The target is molybdenum cofactor biosynthesis protein MoaE from Aphanocapsa feldmannii.

Target sequence: MQPPSRLDLDLALCDRPFAPYPLLAQWSGGDWAAEAHFIGRMRGVGERGQDLQALEVEHYPGMTERMLEALAREEAARCGARRILLRHCVGQVAPGEAIVLLAVAAERRGQAIETCRRLLERLKHDAPFWKKEVGPAGQHWVRTNSGYEPSSGPLAPL

Starting minibinder sequence: SKLEKEKQELIRKIKLLINMVNFLLKADDDYREELEEIKKEAEDLLEEVEAIENMTEEQIEEGLDKVYAIKDKIDEVTVKIYQQ

Backbone model:
């Protein structure tokens, strides 16, 4: 098996709301037969059941982009991905808005699906995103990742 | 349990701090000594937290306070490296 010679990586941090489907429509298709997509969205309810006004996502300008790029390139090389689209919010995110969009294209479905799965886990554990819940009572650092349980499904929070 | 899940998330946060420092150490030589001190502080906290069986709510809050104190130090170094 030959190692991937090139990865088409389209990675950006978004400090304004982004629309996943137009981005996917522009990105999707092309030379690779398999794609896997994931969209993570902000929940409107906090860890204690309270209504949330926003999620504040802090990051490290420069460092975050480089760490995300390194994670994406590592998993693509491991799993055989040929294209990756990655968008992640920074700053404030409102209920129902997208936090993350990840799309992976590859020659075979196993490569696309496994890259997507592994990279989502890497983002959850290794990416330097720090989240605060924002509500009427103020800001509080998120103490537990609400989607950490495997049974939470493909929209597991970051 | 709720407290055990919170302990595991505290551990994850500490490991993330260490990972961030390790990334900075690969990218920068000018702040190596400062970064190594921060790394040791995070590693000591990880050892402390991992040694506590059945953490209480107060211990978790104390651990989180220490996590965010270390994060503040990393924030300061990151600004020096990337935003001079």
């Amino acid at each position: 098996m030959q190692p991937p010679s090139r990865l088409d990586l389209d990675l950006a941090l978004c400090d304004r709301p982004f629309a996943p489907y137009p981005l996917l429509a522009q990105w999707s298709g092309g030379d690779w037969a398999a794609e896997a997509h994931f969209i993570g969205r902000m929940r409107g309810v906090g860890e204690r059941g309270q209504d949330l006004q926003a999620l504040e996502v802090e990051h490290y300008p420069g460092m975050t982009e480089r760490m995300l790029e390194a994670l994406a390139r590592e998993e693509a090389a491991r799993c055989g991905a040929r294209r990756i689209l990655l968008r992640h919010c920074v700053g404030q995110v409102a209920p129902g808005e997208a936090i993350v969009l990840l799309a992976v294209a590859a020659e075979r479905r196993g490569q696309a699906i496994e890259t997507c799965r592994r990279l989502l886990e890497r983002l959850k554990h290794d990416a330097p995103f720090w989240k605060k819940e924002v509500g009427p009572a103020g800001q509080h650092w998120v103490r537990t990742n609400s989607g950490y349980e495997p049974s939470s499904g493909p929209l597991a929070p970051l | 349990s709720k407290l055990e899940k919170e302990k595991q998330e505290l551990i994850r946060k500490i490991k993330l701090l260490i990972n961030m420092v390790n990334f900075l150490l690969k990218a920068d030589d000018d702040y190596r000594e400062e970064l190594e001190e921060i790394k040791k502080e995070a590693e000591d906290l990880l050892e402390e937290v991992e040694a506590i069986e059945n953490m209480t709510e107060e211990q978790i809050e104390e651990g989180l306070d220490k996590v965010y104190a270390i994060k503040d130090k990393i924030d300061e170094v990151t600004v020096k490296i990337y935003q001079q």

All structures and outcomes here are computed predictions about the binding interface, not measurements.

Glu6Asn and Glu9His in the binder are predicted to leave binding about level with the starting design, which remains the reference. Position 6 loses its salt bridge to target Arg143, while binder Asp65 gains one, perhaps compensating. Position 9 trades packing against target Arg143 and Thr144 for a hydrogen bond to Asn145.

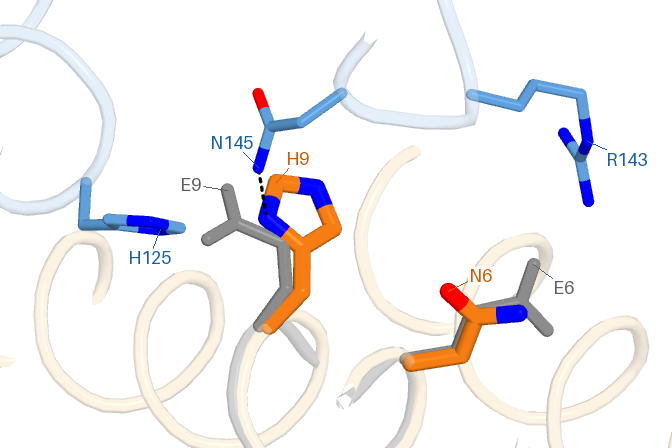
Glu6Asn and Glu9His near target His125, Arg143 and Asn145, with old side chains gray, new ones orange and target residues blue. Each close-up shows one of several predicted models, with close polar atoms joined by dashes; a bond that most other predictions lack is treated as absent in the text.

The Gln59Glu and Asp75Lys design is expected to bind far more strongly than the reference. Asp75 hydrogen-bonds to target Tyr60; Lys75 still lies against that ring but forms a salt bridge with target Glu58. Position 59 makes no lasting contact either way, so the new charge pair is the likelier cause, though neither edit is tested alone. This design becomes the reference.

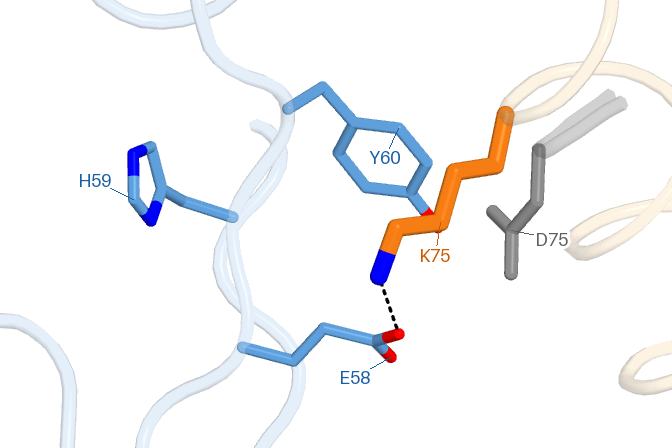
Asp75Lys beside target Glu58, His59 and Tyr60.

With Lys5Arg and Lys71Tyr, the modelled binder holds the target far less avidly. Neither residue at position 5 steadily engages the target. Tyr71 keeps the lysine's contacts with target Tyr60, Trp130 and Trp141, but exchanges the Glu58 salt bridge for hydrogen bonding. The bulky, neutral ring may suit this site poorly. The reference stands.

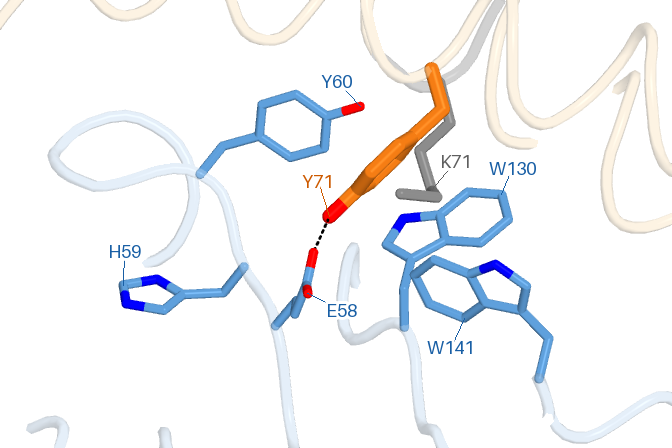
Lys71Tyr among target Glu58, Tyr60, Trp130 and Trp141.

Next come Glu9Gln and Asn19Lys: predicted binding improves. Gln9 stays against target Thr144 and adds a hydrogen bond to the Asn145 backbone. Where Asn19 only grazes target Met67 and Asp126, the longer, positive Lys19 forms a salt bridge with Asp126. Either gain could contribute, and both edits carry forward into the new reference.

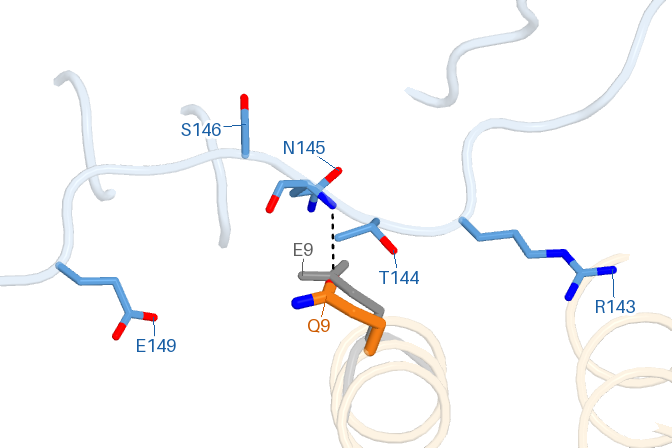
Glu9Gln near target Arg143, Thr144 and Asn145.

Here Phe23Tyr and Tyr82Phe are examined. Computed binding is diminished, and neither is kept. Ring 23 still rests on target Met63, Arg66 and Met67, and ring 82 on Gly62, Met63 and Arg66. One gains a hydroxyl and the other loses one, but the unchanged contacts do not explain the decline.

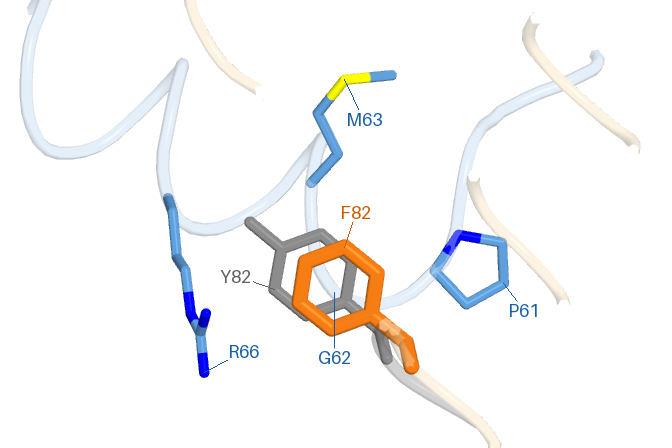
Tyr82Phe beside target Pro61, Gly62, Met63 and Arg66.

Lys13Leu and Tyr82Phe in the binder greatly weaken predicted binding. Lys13 lies along target Trp130 and Arg143 and hydrogen-bonds to the backbone of Val142 and Arg143. Leucine, lacking an amino tip, keeps only the Trp130 contact. Phe82 retains its neighbours, so suspicion falls mainly on position 13. The reference is unchanged.

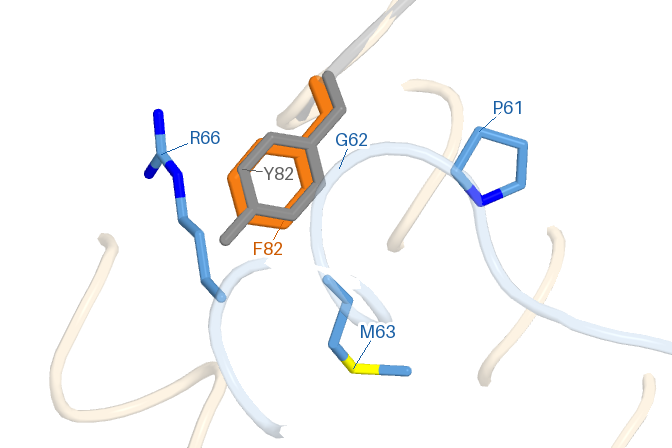
Tyr82Phe with target Gly62, Met63 and Arg66.

The Lys19Glu and Lys71Gln design is expected to bind far more weakly than the reference and is dropped. Glu19 replaces the salt bridge to target Asp126 with a close pairing of negative charges, which probably repel. Gln71 hydrogen-bonds to target Tyr60 but loses the Glu58 salt bridge and the Trp141 contact. Both edits may share the cost.

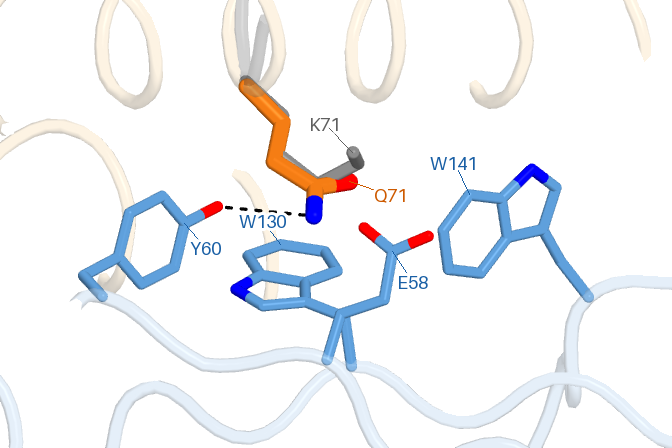
Lys71Gln among target Glu58, Tyr60, Trp130 and Trp141.

With Lys13Val and Leu64Met, the binder is predicted to bind less avidly. Val13 touches target Trp130 but cannot supply the lysine's hydrogen bonds to the target backbone, and Met64 loses the leucine's contact with target Arg143. Binder Arg12 and Met20 also lose packing against target His125 and Trp130, respectively. Neither edit is retained.

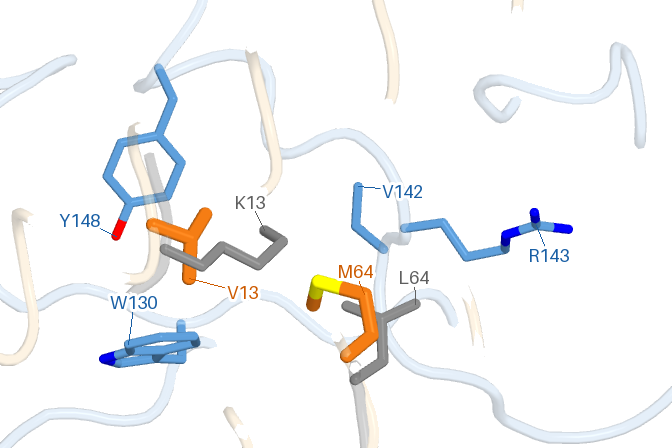
Lys13Val and Leu64Met near target Trp130, Val142 and Arg143.

The edits are now Lys13Asp and Tyr82Leu: computed binding worsens sharply. Asp13 still meets target Trp130, but a short carboxylate cannot donate the hydrogen bonds that lysine offers the Val142 and Arg143 backbone. Leu82 keeps the tyrosine's partners, while binder Tyr68 slips off target Trp130. The reference stays.

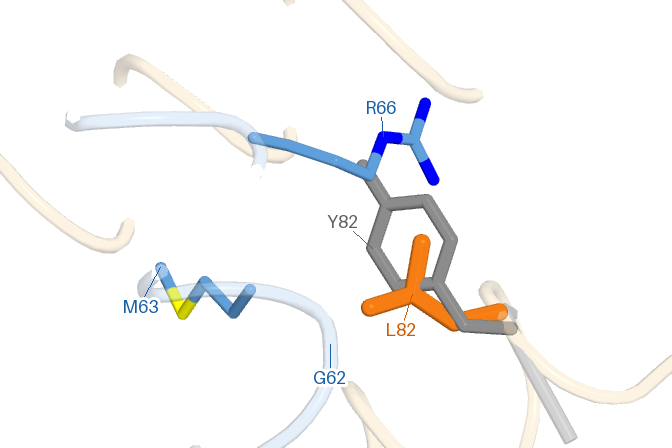
Tyr82Leu beside target Gly62, Met63 and Arg66.

Here Leu24Ile and Glu61Leu are examined. Modelled binding is essentially unaffected, and the reference is retained. Ile24 contacts target Met63 as leucine does. Leu61 gives up a salt bridge and only brushes target Arg143. That bridge may be dispensable, or offset by gains such as a hydrogen bond from binder Lys75 to the backbone of target His59.

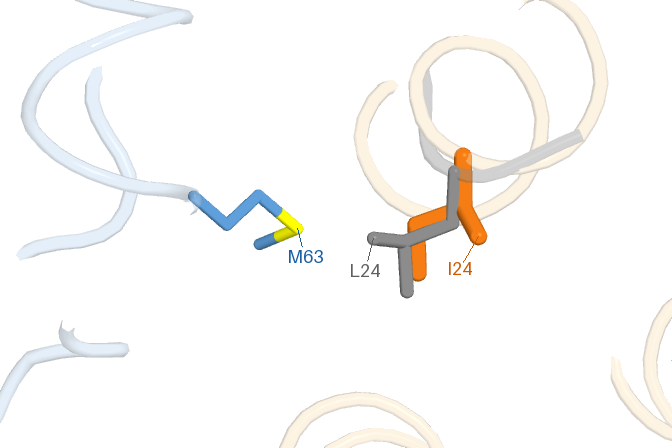
Leu24Ile next to target Met63.

Glu6Pro and Leu16Ile in the binder weaken predicted binding. Pro6 loses the salt bridge to target Arg143, and proline may also disturb the first helix. Leu16 sits against target Asp126 and Trp130, whereas the differently branched isoleucine meets His125 instead. Both edits are set aside.

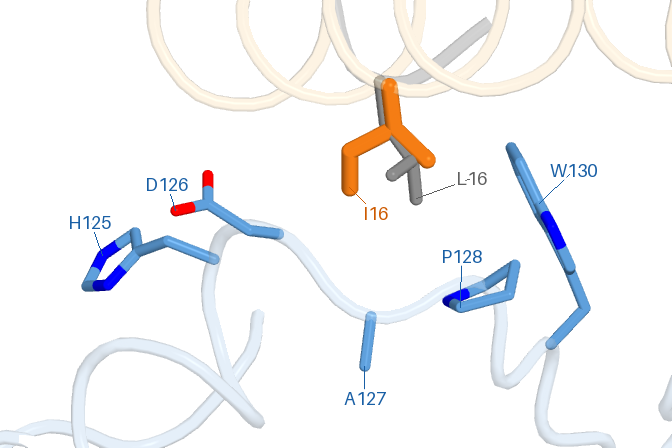
Leu16Ile near target His125, Asp126, Pro128 and Trp130.

The Leu16Glu and Phe23Tyr design is expected to show weaker binding than the reference, which stands. Glu16 loses the leucine's contacts, plausibly because an acid is unwelcome beside target Asp126 and the Trp130 ring. Tyr23 keeps target Met63 and Met67 but no longer rests on Arg66.

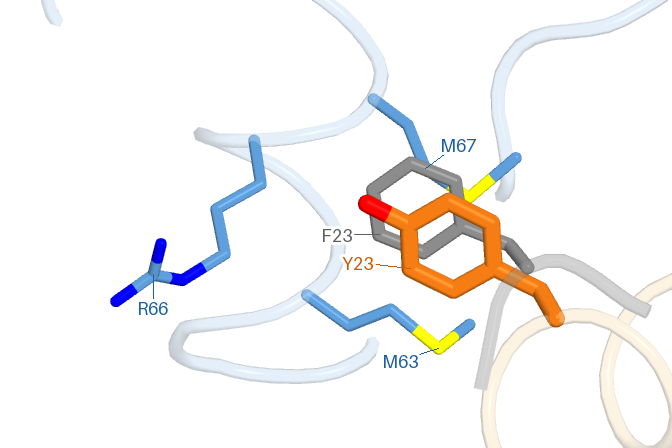
Phe23Tyr beside target Met63, Arg66 and Met67.

With Tyr68Met and Lys71His, the modelled binder holds the target much as before. Met68 covers target Trp130 and Trp141 as tyrosine does. His71 loses the salt bridge to target Glu58 and the Trp141 contact, but hydrogen-bonds to Glu58, Tyr60 and Trp130. This suggests that a well-placed polar network can stand in for the charge pair. The reference does not change.

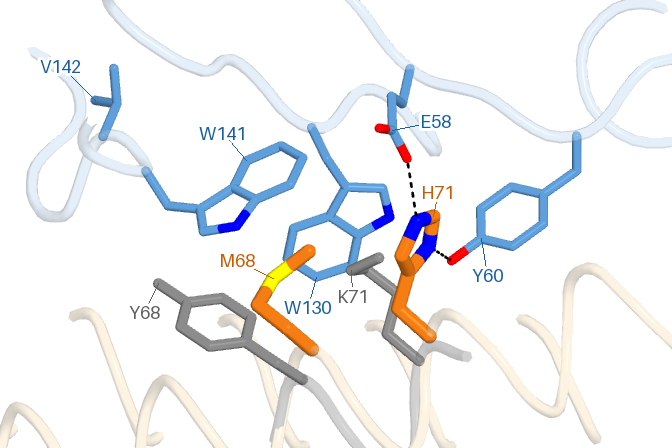
Tyr68Met and Lys71His among target Glu58, Tyr60, Trp130 and Trp141.

Next come Lys13Leu and Leu24Tyr: predicted binding worsens greatly. Leu13 again keeps target Trp130 while losing the hydrogen bonds to Val142 and Arg143. Tyr24 stays on target Met63, but binder Tyr82 comes away from Met63 and Arg66, possibly displaced by the larger ring. Neither edit carries forward.

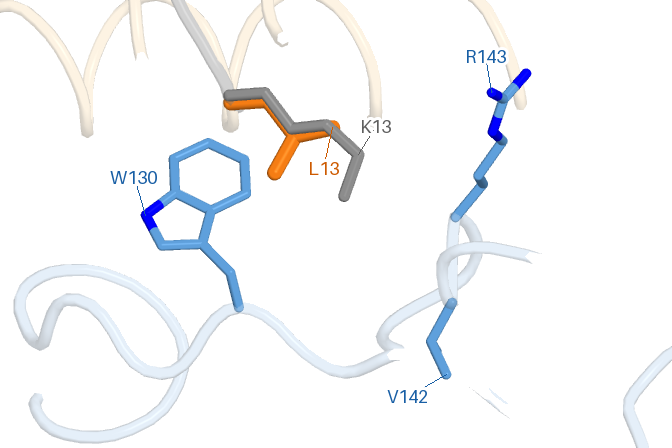
Lys13Leu near target Trp130, Val142 and Arg143.

Here Lys19Ser and Ile60Asn are examined. Computed binding is diminished, so the reference remains. The short Ser19 loses the salt bridge and packing with target Asp126, and merely skims Met67. Position 60 hardly reaches target Arg143 in either form. The lost bridge is a plausible cause, although Asn60 could also unsettle the binder itself.

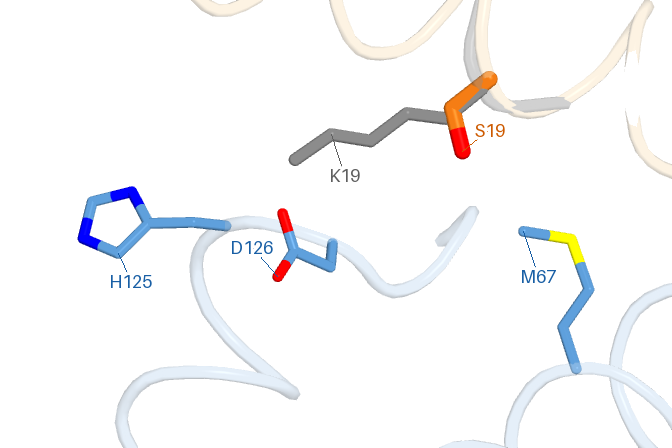
Lys19Ser near target Met67, His125 and Asp126.

The best design overall carries Glu9Gln, Asn19Lys, Gln59Glu and Asp75Lys. It is predicted to bind far better than the start, with a confidently modelled interface.

Final sequence: SKLEKEKQQLIRKIKLLIKMVNFLLKADDDYREELEEIKKEAEDLLEEVEAIENMTEEEIEEGLDKVYAIKDKIKEVTVKIYQQ

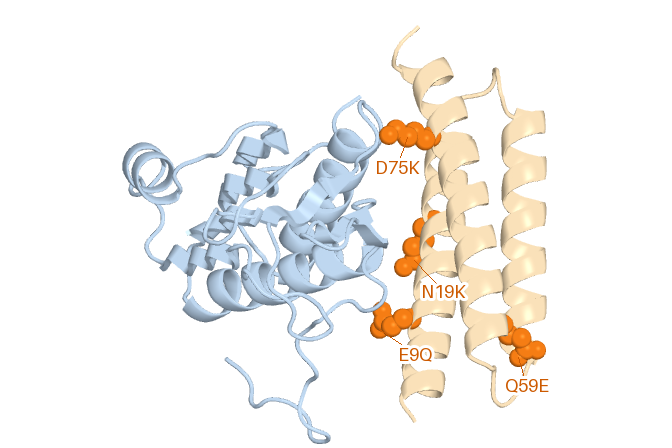
The final complex, with the target pale blue, the binder pale orange and the side chains that differ from the start as orange spheres.

The predictions favor a binder whose first and third helices cover target Tyr60, Met63 and Trp130 with nonpolar surface. Binder Leu16, Leu17, Met20, Val67 and Tyr68 surround Trp130, while Phe23, Leu24 and Tyr82 gather around Met63. Ile24 and Met68 appear tolerated in the pairs tried.

Around this patch, the predictions favor long, positive side chains facing the target's acids: binder Lys19 at Asp126, and Lys71 and Lys75 at Glu58, with histidine a possible alternative at 71. They also favor hydrogen-bond donors for the target's loop backbone, with binder Lys13 reaching Val142 and Arg143 and Gln9 reaching Asn145. Every design that replaces Lys13 fares worse. Binder Glu6 and Glu61 pair with target Arg143, though each is lost in one design without evident cost.

Other changes to avoid in the binder appear to be an acid or serine at 19, glutamate or isoleucine at 16, tyrosine at 23, tyrosine or glutamine at 71, and proline in the first helix. Because all edits come in pairs, these preferences for single positions remain inferences.